Minibinder design against a Mycoplasmopsis fermentans type I restriction modification DNA specificity domain-containing protein

Target sequence: MIRINMEYKLKELGIFETGSTLIKKIGNFPAFGGNGIITYVNKWNVDEDAIIIGRVGANCGCVNITNKKSFVTDNALIFKPKEKNMARFYFYFLLHLNLNKFHIGSSQPLLTQGILGNIKINIPSLNKCQKISKILDNIDNQIERNNSMVQKLQSFEQALIFSKKWGANYAC

Starting binder sequence: MFRRQIRRLKELRAQLVEPFIELGLPDFTDEEYARLTSPDVTAEEKAEILAEAGRRLVEGDPEEARAGRIFIERARAFAEA

In silico complex, binder last:
Amino acid sequence: MIRINMEYKLKELGIFETGSTLIKKIGNFPAFGGNGIITYVNKWNVDEDAIIIGRVGANCGCVNITNKKSFVTDNALIFKPKEKNMARFYFYFLLHLNLNKFHIGSSQPLLTQGILGNIKINIPSLNKCQKISKILDNIDNQIERNNSMVQKLQSFEQALIFSKKWGANYAC
Amino acid sequence: MFRRQIRRLKELRAQLVEPFIELGLPDFTDEEYARLTSPDVTAEEKAEILAEAGRRLVEGDPEEARAGRIFIERARAFAEA
Repeated sequence: MIRINMEYKLKELGIFETGSTLIKKIGNFPAFGGNGIITYVNKWNVDEDAIIIGRVGANCGCVNITNKKSFVTDNALIFKPKEKNMARFYFYFLLHLNLNKFHIGSSQPLLTQGILGNIKINIPSLNKCQKISKILDNIDNQIERNNSMVQKLQSFEQALIFSKKWGANYAC
Repeated sequence: MFRRQIRRLKELRAQLVEPFIELGLPDFTDEEYARLTSPDVTAEEKAEILAEAGRRLVEGDPEEARAGRIFIERARAFAEA
């Protein structure tokens, strides 16, 4: 049978932290808001494989994961798995859950560490979690590679347009 | 077109996350798993691998057969999108 074997509360699987106040100084570390990268800064407060969850407002329940040292703002909660090699599986699991539905507040949604920590999840064996993660990661890596190719082709097309414009001005 | 490939990959991912989370993986062969994790295998080929694994599950006990039908349905939904 291929069913999930063990039930846990999310707080049993890792540590929750709140992000920090952002002081915008330009750098190379991605800075995460409630949903994705908002700028690049010169400080970091998490390593790769940290799960970033939007905690308030329109981004409440949005889930992201870091792939390098990054800065997480106070618009997000950070979930750090105890087992780092499970981070990708928990990322996909939390995406699946649609966390927005657990918010409190009617006018401005809010997610708290307490609410998230008490979410029950069923997880299969480590081997199965890693296999699931690798298949889904492969798809995401293919998406990222194709996005990079779109950007490269756009840059090449602009360079080619410039080259034709420059050549026409000088040929005359 | 790369943008079409991005759309197709996103569609496949959307079909796979829920059943993988709720049901787990079908029993992929080592070759099937290697192809599912290869950078050179298309979304369409991945879906065919899923459907084939689902057909093997349909031959199992009632719980396996239900899971197998779900994997086949998800592969068909991807192919028809």

All structures and outcomes described here were predicted by a model, not measured in an experiment.

1. The first variant was V41L/A67D. Binder Val41, in a loop, hydrogen-bonded through its backbone to target Gln142, while Ala67 in helix 4 had no stable contact. Predicted affinity was essentially unchanged, so the starting design remained the parent sequence. Leu41 kept the bond, which needs no particular side chain, although binder Lys46 lost its own bond to Gln142.

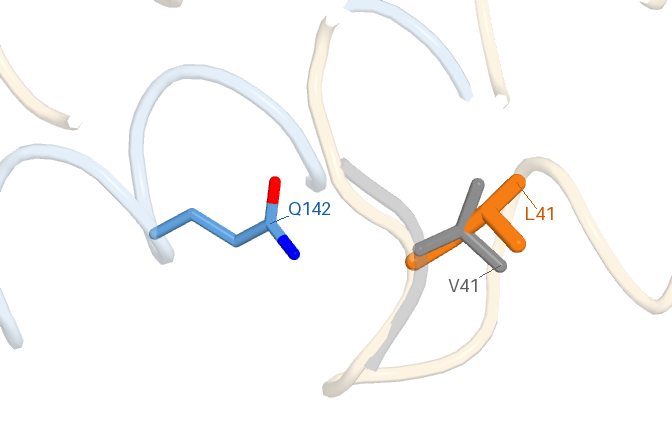
V41L beside target Gln142, with the old side chain in gray, the new one in orange and target residues in blue. The close-ups each come from a single predicted structure, whose polar contacts are dashed; only those that persist from model to model count as bonds in the text.

2. In L23D/T37H, binder Leu23 had only grazed target Ile2 and Arg3, whereas Thr37 in helix 2 had rested against target Lys134 and Ile135. The variant ranked lower and was dropped. His37 touched only target Asn138, and binder Leu36 lost Ile135, suggesting that helix 2 sat less snugly.

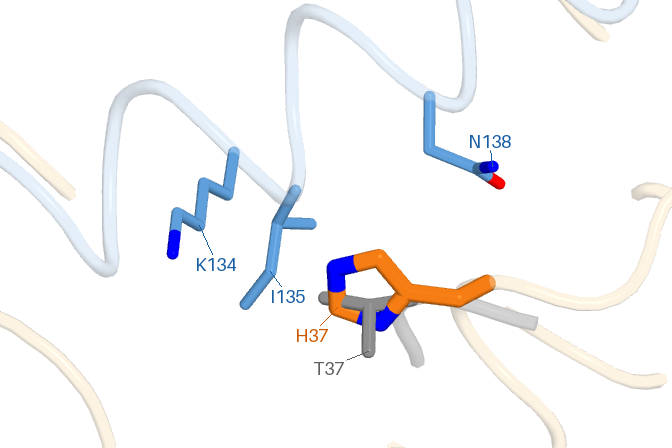
T37H with target Lys134, Ile135 and Asn138.

3. I6S/D27L replaced binder Ile6, which lay against target Asn146 and Asn147 from helix 1, and Asp27, a loop residue without lasting contacts. Predicted affinity was far lower, and no reliable binding arrangement emerged. Small, polar serine may have left a gap, though D27L could also have contributed.

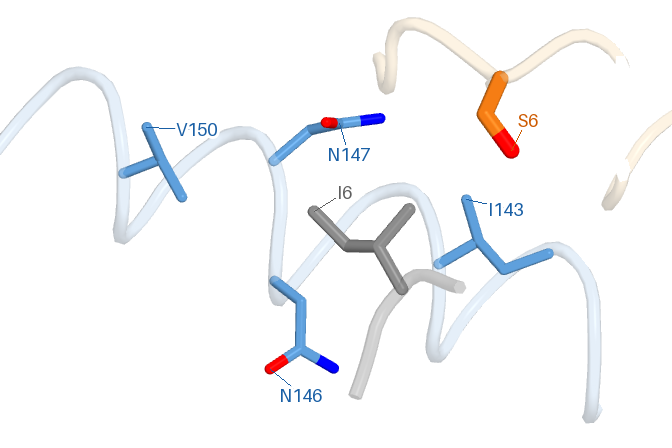
I6S laid onto the parent's pose, with target Ile143, Asn146, Asn147 and Val150.

4. Binder Gln5 had just reached target Asn146, and Leu57 in helix 3 had no steady target partner, before Q5H/L57V. This variant was expected to be a much weaker binder. His5 gained a hydrogen bond to Asn146, but binder Arg3 lost target Val150 and binder Ser38 lost its bond to target Asn138. The cause was unclear; valine may have supported the binder's fold less well.

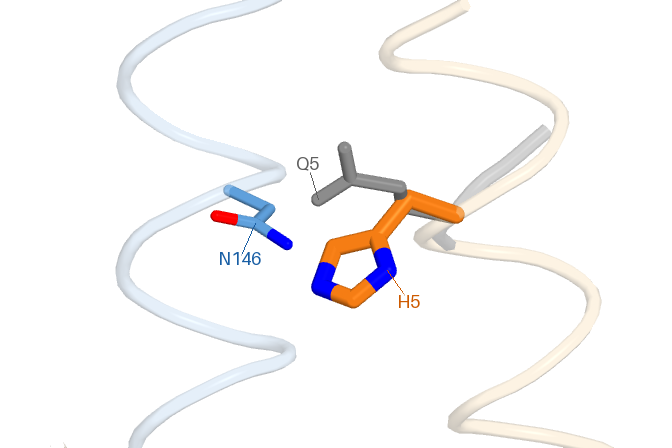
Q5H with target Asn146.

5. I6V/E22L/L36K changed three binder contacts: Ile6 with target Asn146 and Asn147, Glu22's hydrogen bond to target His96, and Leu36 with target Ile135. It ranked far worse, and the model could not place it with confidence. A shorter side chain, a lost hydrogen-bonding group and a charge beside a nonpolar surface were all plausible causes.

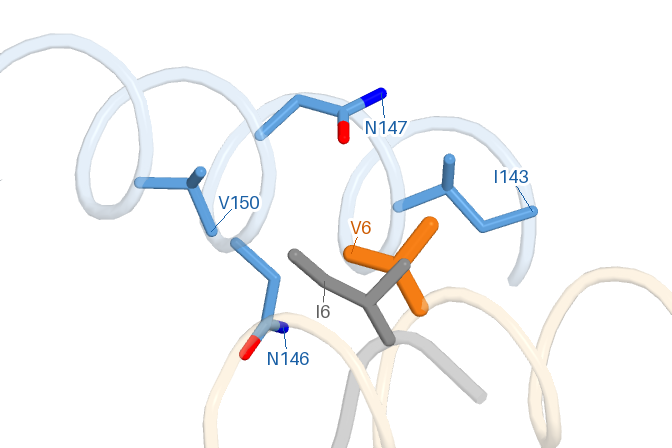
I6V with target Ile143, Asn146, Asn147 and Val150.

6. L16I/I21M/G24A altered binder Ile21, which nestled against target Phe89, Phe93 and His96, along with the marginal contacts Leu16 and Gly24. It ranked level with the parent sequence and was not kept. Met21 added target Tyr92 and Ile16 settled against target Leu136. The aromatic patch apparently accepted another flexible nonpolar side chain without a net gain.

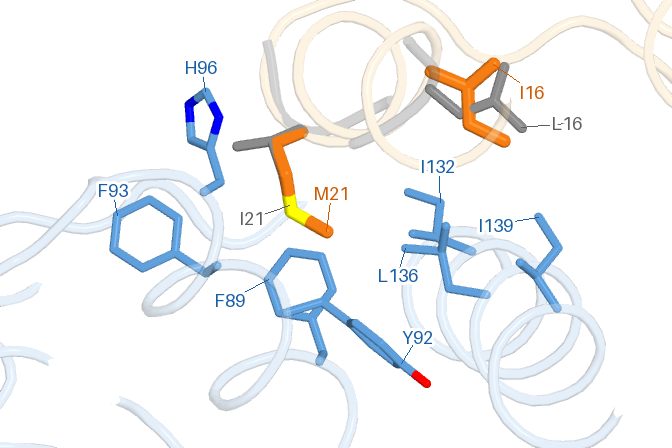
I21M and L16I with target Phe89, Tyr92, Phe93, His96, Ile132, Leu136 and Ile139.

7. Next came F2Y/R13K/Y33F. Binder Phe2 had covered target Asn146, Met149 and Leu153; Arg13 had touched target Ile139 and formed a salt bridge with Asp140; Tyr33 had met target Lys131, Lys134 and Ile135. Predicted affinity was higher, and this became the parent sequence. Both rings kept their partners, Lys13 kept the salt bridge while trading Ile139 for target Tyr92, and binder Gln5 gained a hydrogen bond to Asn146. These conservative swaps may have refined the fit, but none could be credited alone.

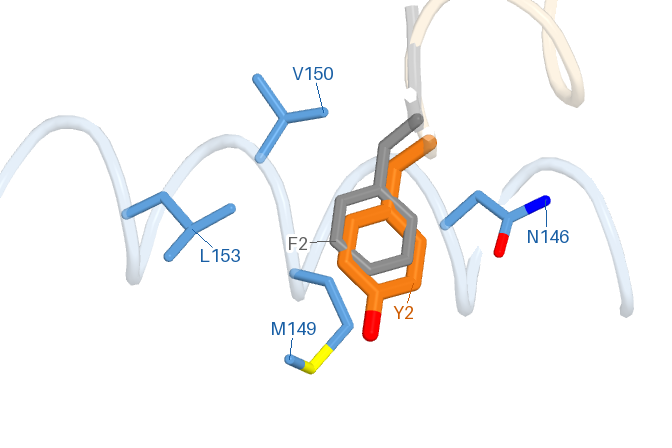
F2Y with target Asn146, Met149, Val150 and Leu153.

8. L23R/S38I replaced binder Leu23, at the edge of target Arg3, and Ser38, whose backbone bonded to target Asn138. The variant ranked far lower. Ile38 lost that bond, and binder Pro39 lost its bond to target Arg145. A bulky nonpolar residue may have distorted this loop, while Arg23 brought a like charge near target Arg3.

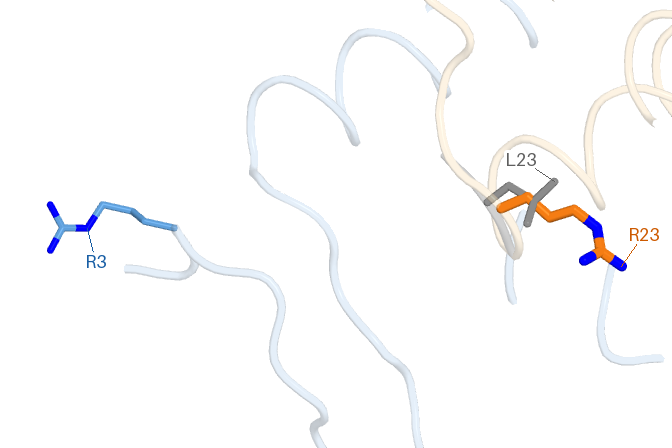
L23R with target Arg3.

9. L36K/K46W exchanged binder Leu36, against target Ile135, and Lys46, which reached from helix 3 to touch target Ile139 and hydrogen-bond with Asn138 and Gln142. A much weaker binder was predicted. Trp46 lay against Ile135, Asn138 and Ile139 but made neither bond, and Lys36 left Ile135. The new packing probably could not repay these losses.

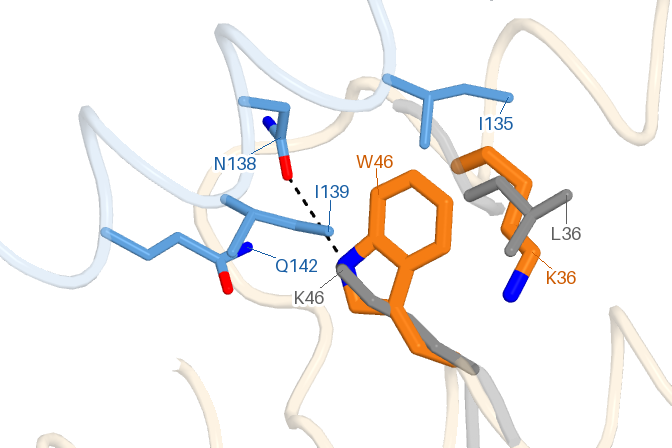
K46W and L36K with target Ile135, Asn138, Ile139 and Gln142.

10. Binder Lys46 and its two hydrogen bonds were changed again in L23W/K46F/E64M, together with Leu23 and Glu64, which skimmed target Arg3 and Met1 respectively. The variant ranked worse. Phe46 contacted target Ile135 and Ile139, and Met64 reached target Ile2. As with tryptophan, a ring seemed a poor replacement for an amine that could bond to two amides.

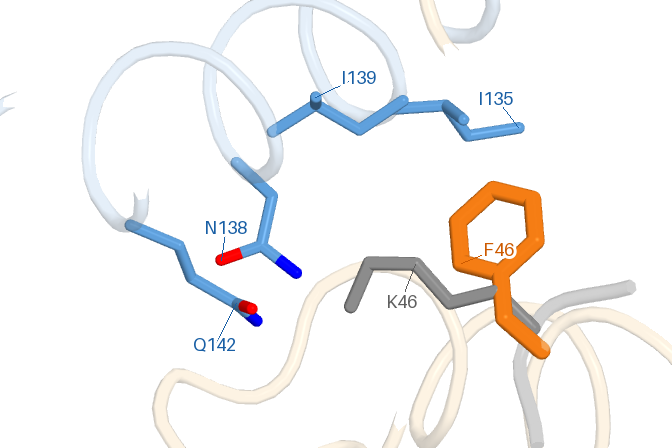
K46F with target Ile135, Asn138, Ile139 and Gln142.

11. L36Q/E64V substituted binder Leu36, on target Ile135, and Glu64, near target Met1. Predicted affinity was lower. Gln36 still touched Ile135, but Val64 had no stable contact and binder Lys46 lost its bond to target Gln142. Polar glutamine probably suited the isoleucine less well than leucine had.

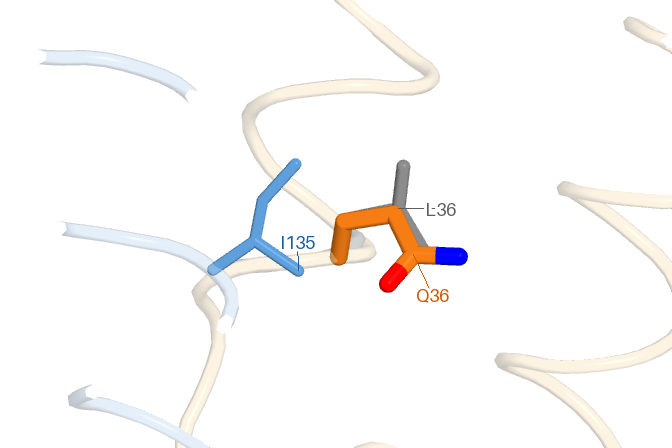
L36Q with target Ile135.

12. R3T/L9I/L12Y changed three helix 1 residues: binder Arg3 against target Val150, Leu9 against target Ile139, Gln142 and Ile143, and Leu12 against Ile139. It ranked far below the parent sequence. The binder shifted, Thr3 and Tyr12 had no steady partners, and Ile9 kept only Ile143. Losing both leucines' hold on Ile139 may have unseated the helix.

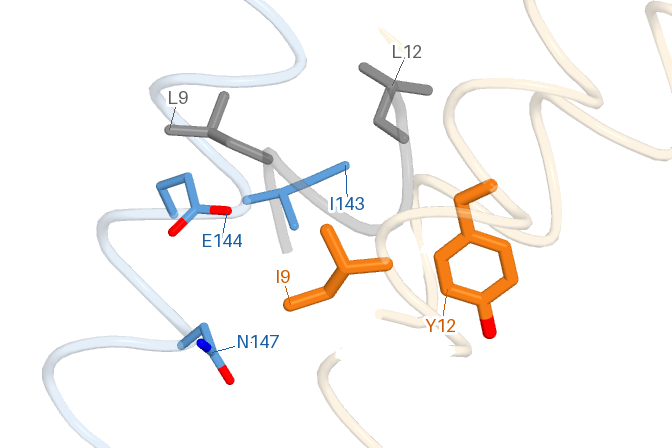
L9I and L12Y with target Ile143, Glu144 and Asn147, the old binder laid onto the new pose.

13. L9V/K10H/F20A altered binder Leu9 and Lys10, both touching target Ile143, and Phe20, which spanned target Ile132, Ile135 and Leu136. The variant was expected to be a far weaker binder. Val9 and His10 kept their positions' partners, but Ala20 only brushed Ile132. An unfilled hydrophobic patch was a likely cause, although the smaller Val9 may have added to it.

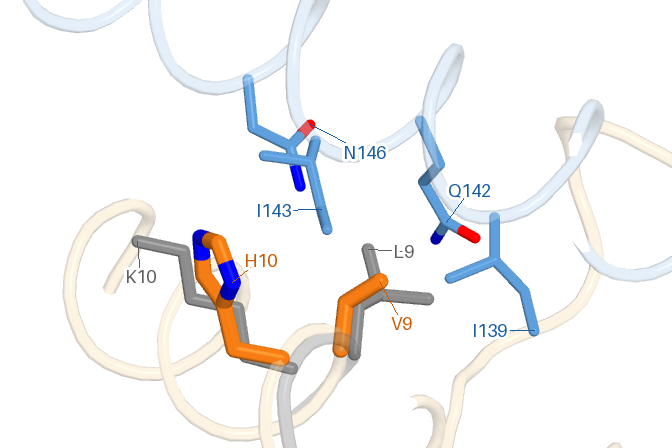
L9V and K10H with target Ile139, Gln142, Ile143 and Asn146.

14. F20I/L36M replaced binder Phe20 and Leu36, both of which bordered target Ile135. Predicted affinity stayed about the same, and the parent sequence was retained. Ile20 held only target Ile132, while Met36 kept Ile135. Both positions seemed to tolerate other sizeable nonpolar residues, so Phe20's ring was not essential here.

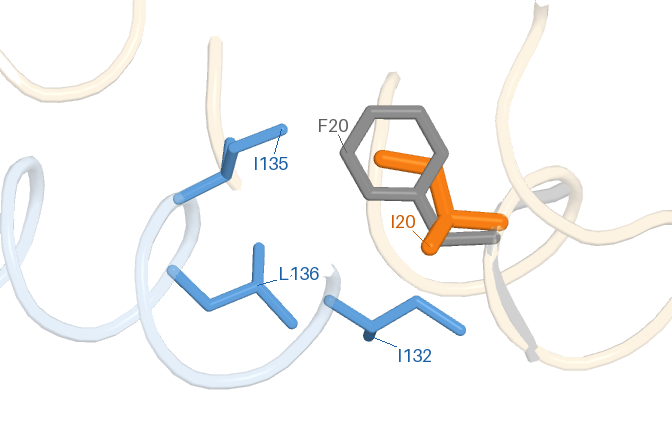
F20I with target Ile132, Ile135 and Leu136.

15. In V17I/E18D, binder Val17 had touched target Leu136, and Glu18 had leaned on target His96. The variant ranked higher and became the parent sequence. Ile17 reached target Leu95 and His96 as well as Leu136, and Asp18 hydrogen-bonded to His96. The extra carbon at 17 probably filled space, and the shorter acid may have met the histidine at a better distance; their effects were not separated.

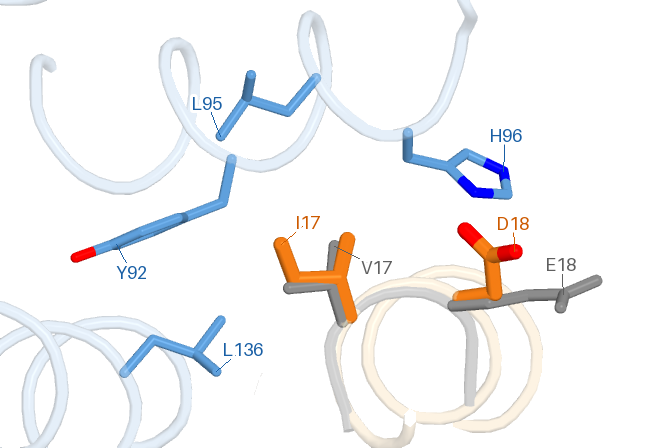
V17I and E18D with target Tyr92, Leu95, His96 and Leu136.

16. D18T/S38T changed binder Asp18, bonded to target His96, and Ser38, bonded through its backbone to target Asn138. It ranked about equally and was not adopted. Both threonines kept these bonds, suggesting that position 18 did not require a charge. Binder Asp40 gained a salt bridge with target Arg145, while binder Pro39 lost its backbone bonds.

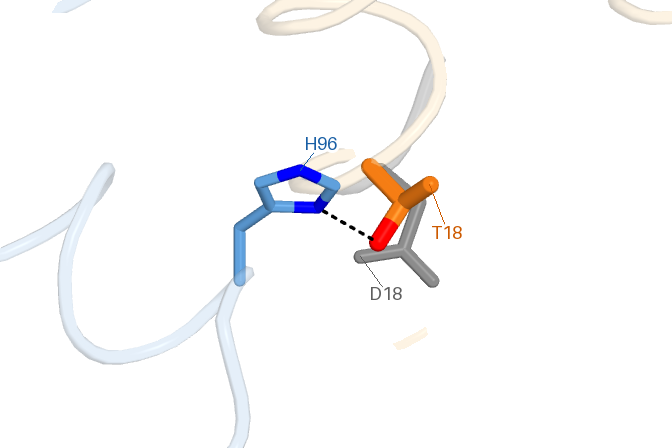
D18T with target His96.

17. Before E22R/F33L/L57V, binder Glu22 had contacted target His96 and Arg3, Phe33 had met target Lys131, Lys134 and Ile135, and Leu57 had grazed target Met1. Predicted affinity was much lower. Arg22 scarcely reached His96, Leu33 lost Lys134, and binder Ile17 lost target Leu95 and Leu136. Charge reversal near Arg3 or the missing ring could have been responsible, as could L57V, shared with variant 4.

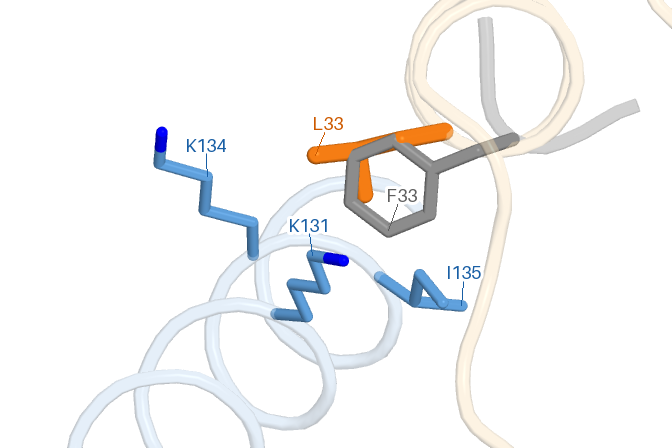
F33L with target Lys131, Lys134 and Ile135.

18. L9I/E22D/L23I made conservative changes to binder Leu9, against target Ile139, Gln142 and Ile143; Glu22, against target His96 and Arg3; and the peripheral Leu23. It ranked worse. Ile9 lost Gln142 and Asp22 had no steady contact, so leucine's shape and glutamate's reach may both have mattered.

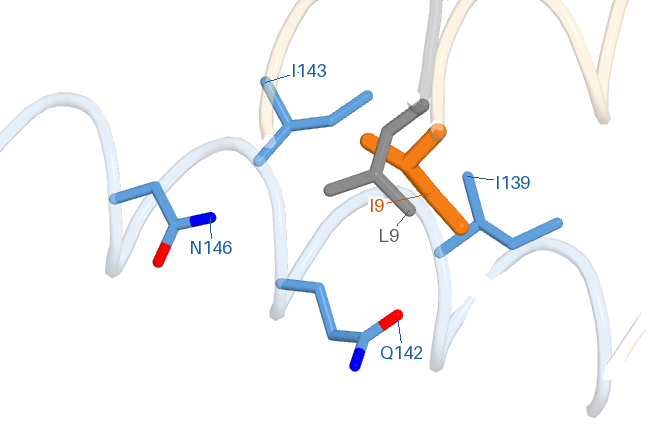
L9I with target Ile139, Gln142, Ile143 and Asn146.

The best design was variant 15, which carried F2Y/R13K/V17I/E18D/Y33F and was expected to be a stronger binder than the starting design.

Final binder sequence: MYRRQIRRLKELKAQLIDPFIELGLPDFTDEEFARLTSPDVTAEEKAEILAEAGRRLVEGDPEEARAGRIFIERARAFAEA

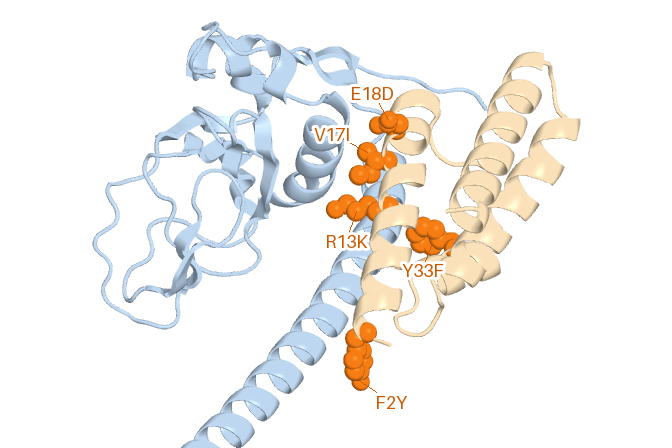
The final complex, with the target in pale blue, the binder in pale orange and side chains differing from the start as orange spheres.

The predictions favored a binder whose first helix laid nonpolar side chains along the target's helical face: an aromatic at 2, Ile6, Leu9, Leu12, Ile17, Phe or Ile at 20, and Ile or Met at 21. Around target Ile135, they favored an aromatic at binder position 33, Thr37, and Leu or Met at 36. The preferred polar contacts were binder Lys13 with target Asp140, binder Asp or Thr at 18 and Glu22 with target His96, and binder Lys46 with target Asn138 and Gln142. Ser or Thr at 38 suited the binder loop whose backbone also bonded to those amides.

Changes to avoid in the binder were smaller residues at 6, Ile or Val at 9, Ala at 20, polar residues at 36 and aromatics at 46. Every variant replacing Glu22, Leu23, Leu57 or Glu64 also ranked lower. Since substitutions always came in groups, each of these preferences remained an inference.